# An antibody against ribosomal protein uL23

The antibody Fv covered a largely hydrophobic surface of helices and loops, including the C-terminal tail, on large ribosomal subunit protein uL23 from a Candidatus Aenigmatarchaeota archaeon.

Target sequence: MAEAVKREKSAAKKVTKAASDKKKSSLPPLTNPWTILQYPHLTEKSIGLVESKNTLVFVVDPRMNKKQVKWAVEHAFSVRVTNVNVLNDRKNRKRAFVTLAKENNALDIATRLGMI

Starting antibody: VH: EVQLQQSGPELVQPGASVKISCKTSGYSISYYAIHWVKQSHGKSLEWIGGISAGFNKISYKQSFKDKATLTVDKSSSTAYMELNSLTSEDSAVYYCATNGLKYWGQGTLVTVSA VL: DILLTQSPAILSVSPGERVSFSCRASQSILVFLHWFQQRINGSPRLLIEYASVLASGIPSRFSGSGSGTDFTLTINSVESEDIADYYCQQNYKLPYTFGSGTKLEIK

Co-folded model of the target and the binder:
């Protein structure tokens, strides 16, 4: 009885998550992270964050959330992301501040973005 | 529009040095590294090194560490590469490029007289 | 250093034919493989970035595919203006490296 109830609750959560995944899968597929990551946001401040905070700043698709941005950076660069903060600027662009885990060096990613 | 304008061709004698310029426009030179690439006649492209004014970093391919010196003058938005102790093996076209290798200069032919 | 091996060294095709260029990396470079065209006496010109993204101003007959170690540039219908050398290049890890190139000839 208790195990069956546990399995039903787990199945209900799985069904809800599967339905959510179905809705997202009807959008353009997330097979290319570069559809989310539009370009690096380049200012003296954002360039400084690479070394000081192990953090990259991207302009991203405004429709995307923190989880989708995290997914995109992790898959595009094969890194682990510990934090994503987002803000919308006055030009309706979404900026994402993406902090890498300490085992990953944001400077290596800056190389791949042409910043080095 | 990003533009990279390189200095003109150089004809030099063995043992001399040459300094090639790469003037940039259409972006802040602090945003992207300037990369230098060698192409000997009829051969592939070879990365020499890159200089990032924004990160204050210079990187060289190991084989060019003692051959090339990269600098940037932010006030004139110009990158430079100096090649020292020239030999016939240094005769090539040299390119600057930026935003990774997305935008390229027109190339500078360096000919070291035999 | 990451070695990029291009094959074949020379491709000779007729106008209108489909042609494919191969580039293999000595280790995984994810999608950090870019394709360049260089016409005689010209600077390299970016065709494809990040393995499959068509660069601005490049005709749609060019396409790229692959990830990891195996990459392909394709021209679906070759035109006479496509006579050039083609290079792959990786920026996954310094030093940047180039393939040895493939020369495209039109019969």
């Amino acid at each position: 009885m208790a195990e069956a109830v546990k399995r039903e609750k787990s199945a209900a959560k799985k069904v809800t998550k599967a339905a959510s995944d179905k809705k997202k899968s009807s959008l353009p597929p997330l097979t290319n992270p570069w559809t989310i990551l539009q370009y690096p946001h380049l200012t003296e401040k954002s360039i400084g964050l690479v070394e000081s905070k192990n953090t990259l700043v991207f302009v991203v698709d405004p429709r995307m959330n923190k989880k989708q941005v995290k997914w995109a950076v992790e898959h595009a660069f094969s890194v682990r992301v510990t934090n994503v903060n987002v803000l919308n600027d006055r030009k309706n662009r979404k900026r994402a501040f993406v902090t890498l885990a300490k085992e990953n060096n944001a400077l290596d990613i800056a190389t791949r973005l042409g910043m080095i | 529009e990003v533009q990279l304008q390189q200095s003109g061709p150089e004809l030099v004698q063995p043992g001399a040095s040459v300094k090639i310029s790469c003037k940039t426009s259409g972006y802040s030179i602090s945003y992207y590294a300037i990369h230098w690439v060698k192409q000997s006649h009829g051969k592939s492209l070879e990365w020499i090194g890159g200089i990032s004014a924004g990160f204050n970093k210079i990187s060289y391919k190991q084989s060019f560490k003692d051959k090339a010196t990269l600098t940037v003058d932010k006030s004139s938005s110009t990158a430079y590469m100096e090649l020292n102790s020239l030999t016939s093996e240094d005769s090539a076209v040299y390119y600057c490029a930026t935003n990774g290798l997305k935008y390229w200069g027109q190339g500078t032919l360096v000919t070291v007289s035999a | 250093d990451i070695l990029l091996t291009q094959s074949p060294a020379i491709l000779s095709v007729s106008p209108g034919e489909r042609v494919s260029f191969s580039c293999r990396a000595s280790q995984s470079i994810l999608v950090f493989l870019h394709w360049f065209q260089q016409r005689i006496n010209g600077s390299p010109r970016l065709l494809i970035e990040y393995a499959s993204v068509l660069a601005s101003g490049i005709p749609s007959r060019f396409s790229g595919s692959g990830s990891g170690t195996d990459f392909t540039l394709t021209i679906n219908s070759v035109e006479s203006e496509d006579i050039a050398d083609y290079y792959c290049q990786q920026n996954y890890k310094l030093p940047y490296t180039f393939g040895s190139g493939t020369k495209l000839e039109i019969k």

Residues are numbered sequentially along each chain, and the reference means the best design so far. All structures and binding effects were computed, and only experiments could confirm them.

## 1. Heavy-chain position 34

The first variant put methionine in place of heavy-chain Ile34, which had no stable target contact. The predicted effect was positive, and this became the reference. Methionine made no stable contact either, and a nearby backbone hydrogen bond to target Gly114 disappeared, so the contacts left the gain unexplained.

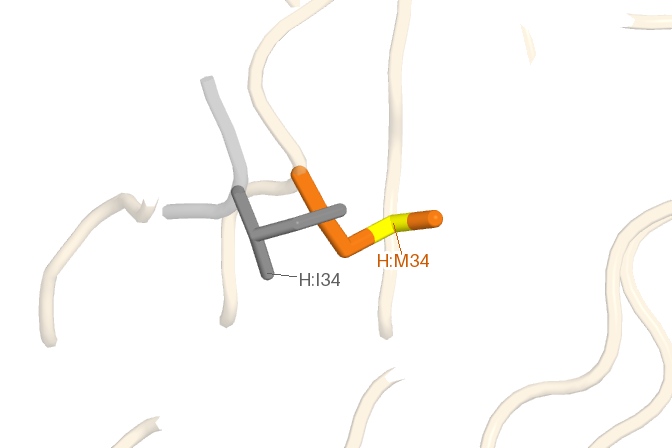
Methionine (orange) in place of heavy-chain Ile34 (gray), with no target residue (blue in other close-ups) near enough to draw. In every panel, a dashed line is a polar contact in that particular model; the discussion ignores those that don't recur across predictions.

## 2. Heavy-chain position 32, light-chain positions 32 and 50

Lysine went in place of heavy-chain Tyr32, which touched target Leu42. With it came tryptophan in place of light-chain Phe32, which touched target Trp34, Phe77 and Arg112, and histidine in place of light-chain Tyr50, another partner of Trp34. Computed binding went down.

Lysine lost Leu42, while tryptophan and histidine kept Trp34 and hydrogen-bonded to target Ala76 and Asn32, respectively. The antibody shifted and shed other contacts, which may have outweighed these bonds.

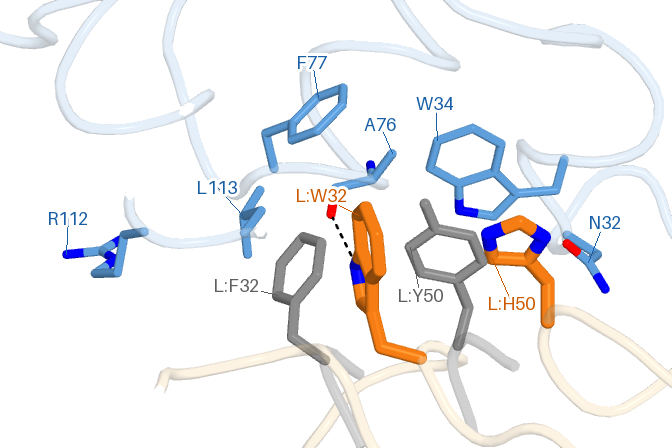
Tryptophan and histidine in place of light-chain Phe32 and Tyr50, around target Trp34.

## 3. Light-chain position 91

Serine was tried in place of light-chain Asn91, which lay against target Arg112 and hydrogen-bonded to its backbone. Computed binding went up sharply, and the mutation was kept.

Serine preserved both interactions. Light-chain Tyr50 gained target Leu113, heavy-chain Lys57 reached target Ile116, and heavy-chain His35 moved its hydrogen bond from target Ile116 to Gly114. The smaller side chain probably let both chains settle around the tail.

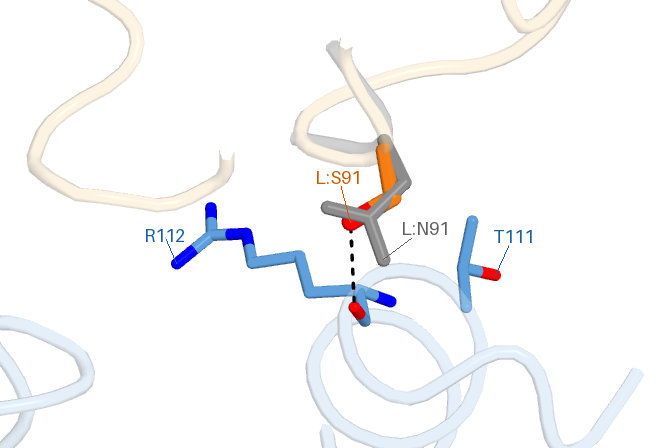
Serine in place of light-chain Asn91, beside target Thr111 and Arg112.

## 4. Light-chain position 92

Next came aspartate in place of light-chain Tyr92, which met target Arg112 through packing and a backbone hydrogen bond. The calculation favored this variant, making it the reference. Aspartate formed a salt bridge with Arg112, and charge pairing plausibly outweighed the new proximity of positive light-chain Lys93 to that arginine.

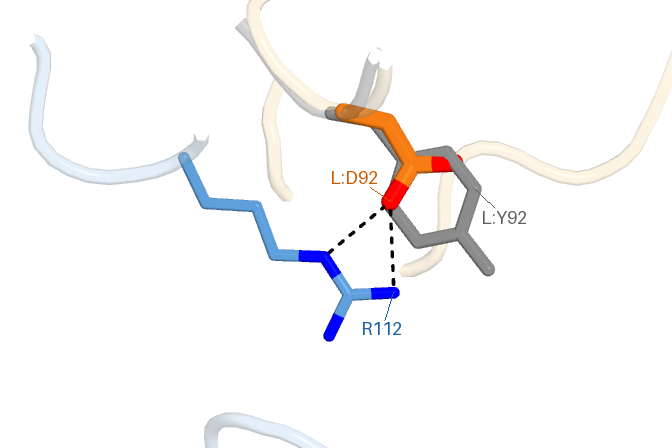
Aspartate in place of light-chain Tyr92, beside target Arg112.

## 5. Heavy-chain position 57

This variant had arginine in place of heavy-chain Lys57, which formed a salt bridge with target Glu51 and touched Leu107 and Ile116. Predicted binding hardly moved, so lysine stayed. Arginine reproduced those contacts, as suited another long, positive side chain.

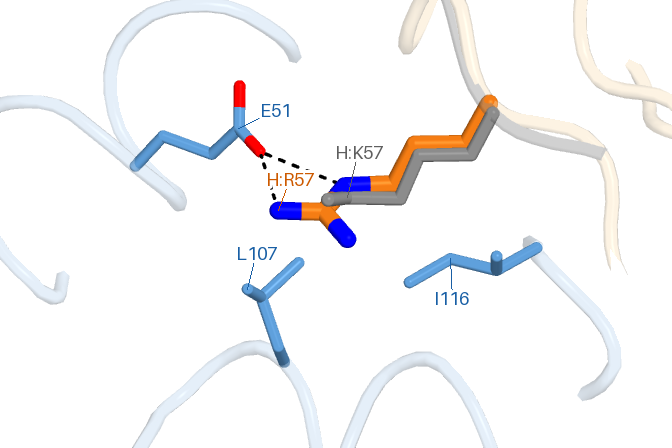
Arginine in place of heavy-chain Lys57, with target Glu51, Leu107 and Ile116.

## 6. Heavy-chain position 55, light-chain positions 30 and 96

Tyrosine went in place of heavy-chain Phe55, which nestled among target Ile47, Val50, Leu107, Met115 and Ile116. The variant also had serine in place of light-chain Leu30, which grazed the target, and leucine in place of light-chain Tyr96, which hydrogen-bonded to the target's Thr111 backbone. The predicted effect was strongly negative.

The new tyrosine kept the packing and bonded to the Ile47 backbone, and serine brushed target Ala76. Leucine, lacking a hydroxyl, lost the Thr111 bond, and the salt bridge to target Glu51 also vanished. These losses may have mattered, but no mutation was isolated.

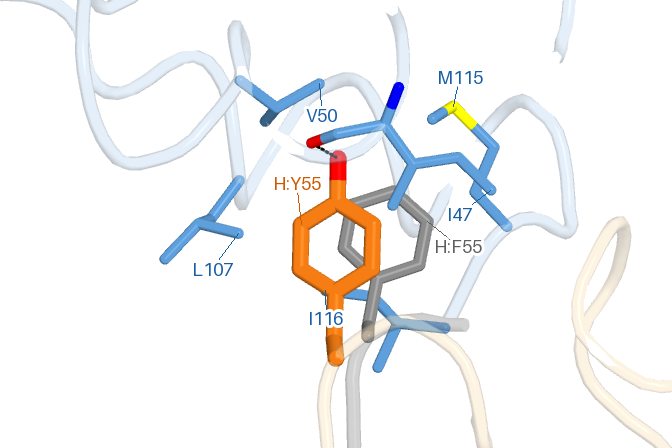
Tyrosine in place of heavy-chain Phe55, among target Ile47, Val50, Leu107, Met115 and Ile116.

## 7. Light-chain position 91

Aspartate was tested in place of light-chain Ser91, the packing and hydrogen-bond partner of target Arg112. The calculation heavily disfavored it. Aspartate only grazed Arg112, and the contacts gained with target Leu113 and Gly114 disappeared. A carboxylate cannot donate a hydrogen bond, and its bulk and charge probably fitted poorly here.

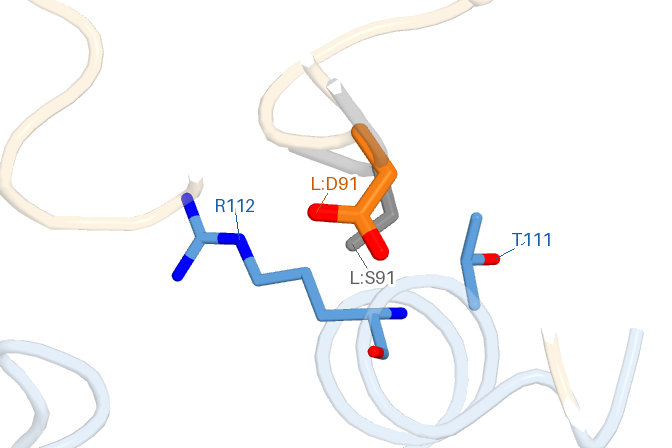
Aspartate in place of light-chain Ser91, near target Thr111 and Arg112.

## 8. Light-chain position 91

Asparagine returned in place of light-chain Ser91, which still sat against target Arg112 in the reference. Computed binding went down steeply. Asparagine kept the backbone hydrogen bond but not the packing, and the same contacts with target Leu113 and Gly114 were lost. Small size apparently mattered beyond the bond itself.

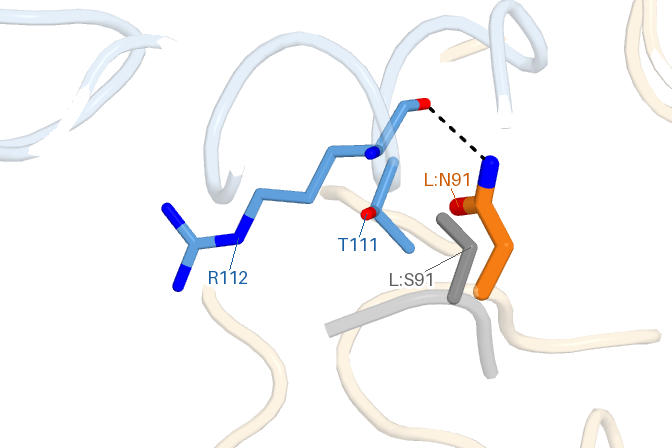
Asparagine in place of light-chain Ser91, near target Thr111 and Arg112.

## 9. Heavy-chain positions 31 and 57, light-chain position 31

Valine went in place of heavy-chain Tyr31, which covered target Leu42, Thr43, Glu44 and Ile47. Alongside came arginine in place of heavy-chain Lys57, the partner of target Glu51, and glycine in place of light-chain Val31, which skimmed target Trp34 and Ala76. Together they were predicted to improve binding, and all were carried forward.

Valine lost only Glu44, arginine kept lysine's contacts, and glycine had no stable contact. Nothing here explained the gain or singled out one mutation.

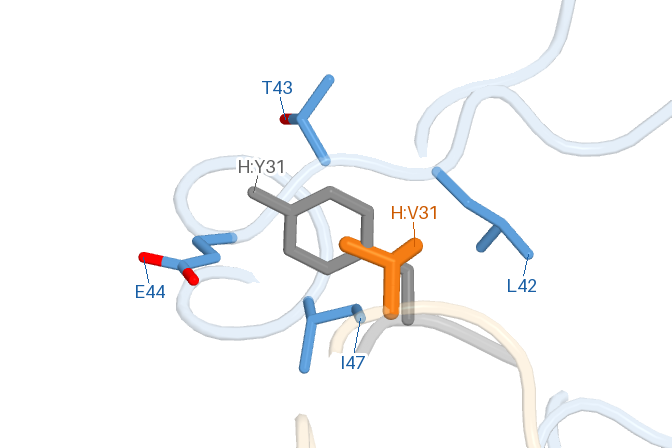
Valine in place of heavy-chain Tyr31, with target Leu42, Thr43, Glu44 and Ile47.

## 10. Heavy-chain position 31, light-chain positions 91 and 93

Tyrosine returned in place of heavy-chain Val31, which touched target Leu42, Thr43 and Ile47. Asparagine went in place of light-chain Ser91, bonded to target Arg112, and glutamate in place of light-chain Lys93, a like charge near that arginine. The variant was inferior by the score.

Tyrosine added target Glu44, and glutamate removed the like-charge pairing without forming a salt bridge. Asparagine again lost packing against Arg112, making it the likeliest cause given variant 8.

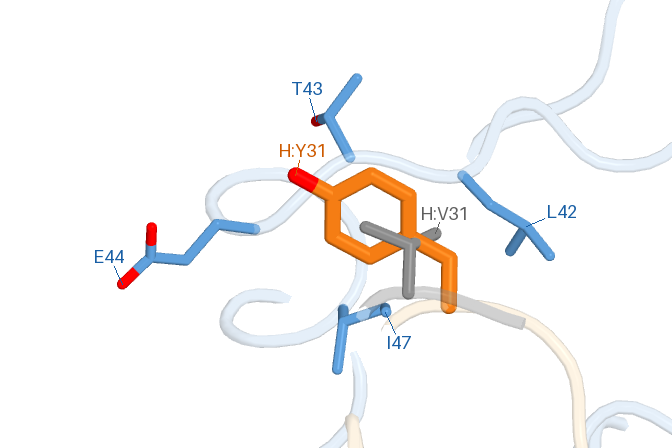
Tyrosine in place of heavy-chain Val31, with target Leu42, Thr43, Glu44 and Ile47.

## 11. Heavy-chain position 31

Isoleucine was tried in place of heavy-chain Val31, over target Leu42, Thr43 and Ile47. The predicted effect was neutral, and valine remained. Isoleucine also reached target Glu44, a contact that seemed to add little.

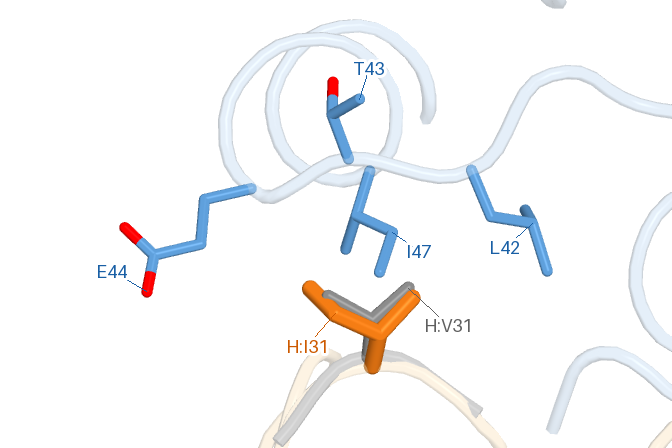
Isoleucine in place of heavy-chain Val31, with target Leu42, Thr43, Glu44 and Ile47.

## 12. Heavy-chain position 35

Methionine went in place of heavy-chain His35, then hydrogen-bonded to the target backbone at Gly114 and Ile116. Computed binding stayed about level, so histidine was retained. Methionine rested against Gly114, while heavy-chain Gly100 gained a backbone hydrogen bond to that residue, perhaps offsetting the lost bonds.

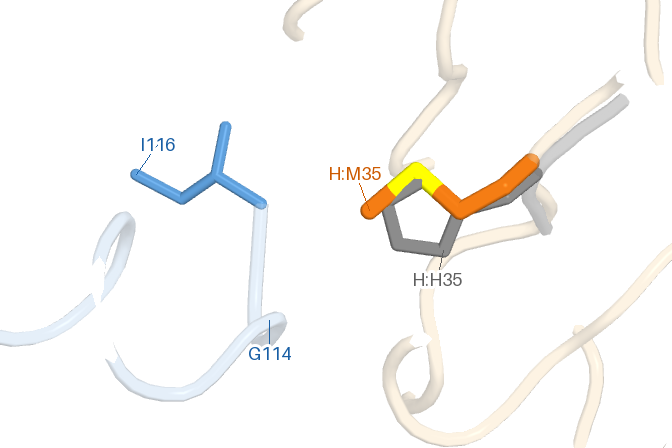
Methionine in place of heavy-chain His35, beside target Gly114 and Ile116.

## 13. Light-chain position 53

This variant carried methionine in place of light-chain Val53, which touched target Trp34. The calculation showed no clear preference, and the reference stood. Methionine kept Trp34 and added target Thr35, apparently to little benefit.

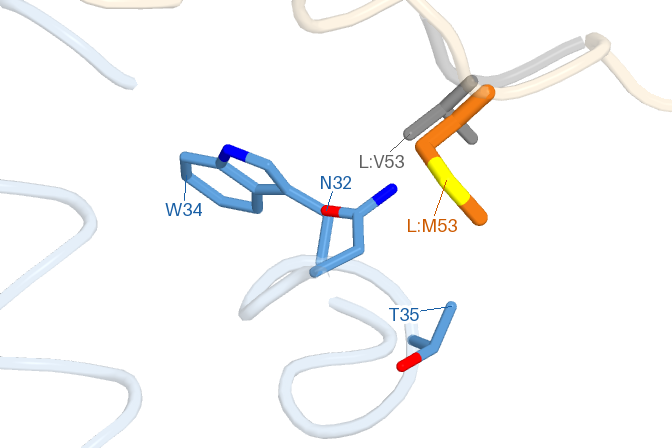
Methionine in place of light-chain Val53, near target Asn32, Trp34 and Thr35.

## 14. Light-chain position 32

Glutamine was tested in place of light-chain Phe32, which lay against target Trp34, Ala76, Phe77 and Arg112. It was predicted to impair binding. Only Arg112 remained in contact, suggesting that a flexible polar side chain could not replace the ring on this aromatic patch.

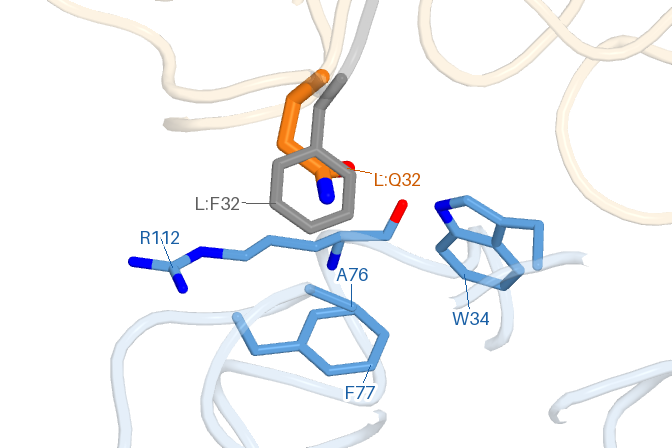
Glutamine in place of light-chain Phe32, with target Trp34, Ala76, Phe77 and Arg112.

## 15. Heavy-chain position 31

Tyrosine alone went in place of heavy-chain Val31, the neighbor of target Leu42, Thr43 and Ile47. The variant roughly tied by the score, and valine stayed. Tyrosine traded target Leu42 for Glu44. This tolerance suggested that the other mutations drove variants 9 and 10.

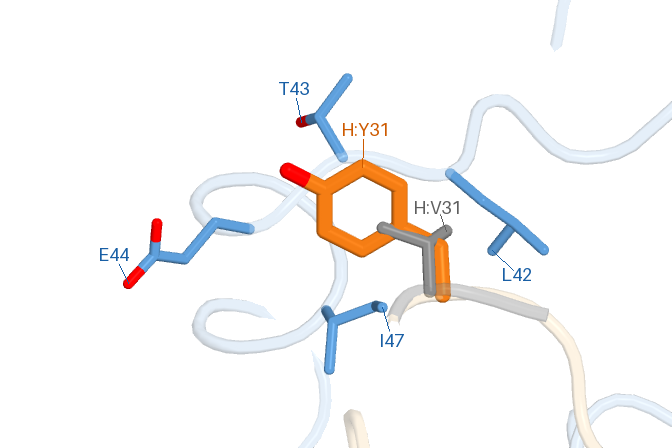
Tyrosine in place of heavy-chain Val31, beside target Leu42, Thr43, Glu44 and Ile47.

## 16. Light-chain position 32

Glycine was tried in place of light-chain Phe32, which spanned target Trp34, Ala76, Phe77 and Arg112. Computed binding went far down. Glycine held none of these contacts, and light-chain Ser91 lost its packing against Arg112. Removing the side chain probably left a gap that glutamine had partly filled.

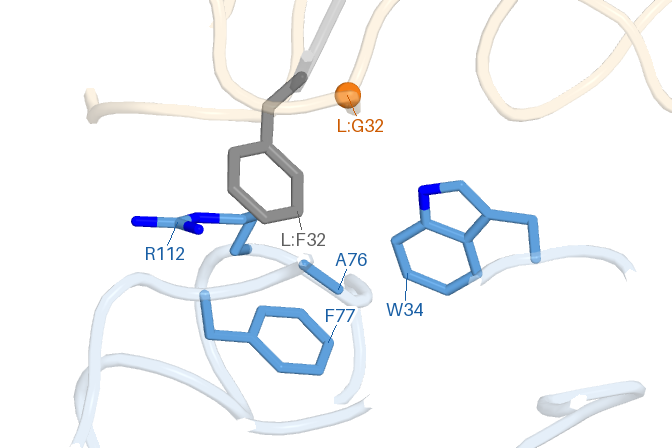
Glycine in place of light-chain Phe32, with target Trp34, Ala76, Phe77 and Arg112.

## What the target wants from a binder

Variant 9 was the best overall, with predicted binding far above the start and a confidently modelled interface. It carried heavy-chain Val31, Met34 and Arg57, and light-chain Gly31, Ser91 and Asp92.

Final antibody: VH: EVQLQQSGPELVQPGASVKISCKTSGYSISVYAMHWVKQSHGKSLEWIGGISAGFNRISYKQSFKDKATLTVDKSSSTAYMELNSLTSEDSAVYYCATNGLKYWGQGTLVTVSA VL: DILLTQSPAILSVSPGERVSFSCRASQSILGFLHWFQQRINGSPRLLIEYASVLASGIPSRFSGSGSGTDFTLTINSVESEDIADYYCQQSDKLPYTFGSGTKLEIK

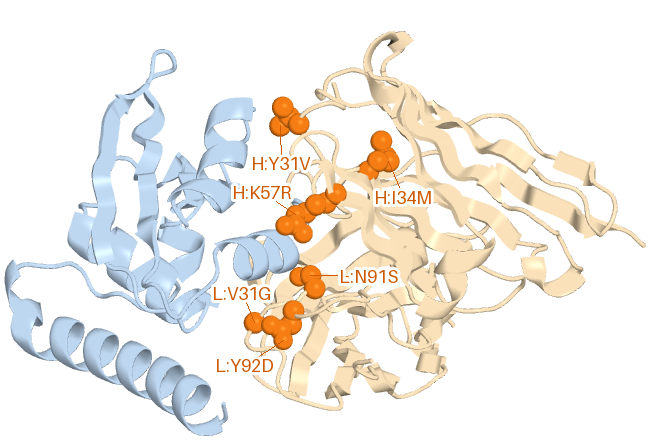
The final complex, with the target pale blue, the antibody pale orange and mutated side chains as orange spheres.

Around target Arg112, the predictions favored a small hydrogen-bond donor at light-chain 91 and an acid at light-chain 92. They also favored phenylalanine at light-chain 32, against target Trp34 and Phe77. Lysine or arginine at heavy-chain 57 suited target Glu51, while heavy-chain 31 and 35 and light-chain 53 tolerated the replacements tried.

Heavy-chain Phe55 on the hydrophobic patch and light-chain Tyr96 at the target backbone seemed worth keeping, though neither was tested alone. The calculations argued against asparagine or aspartate at light-chain 91, and against removing the ring at light-chain 32.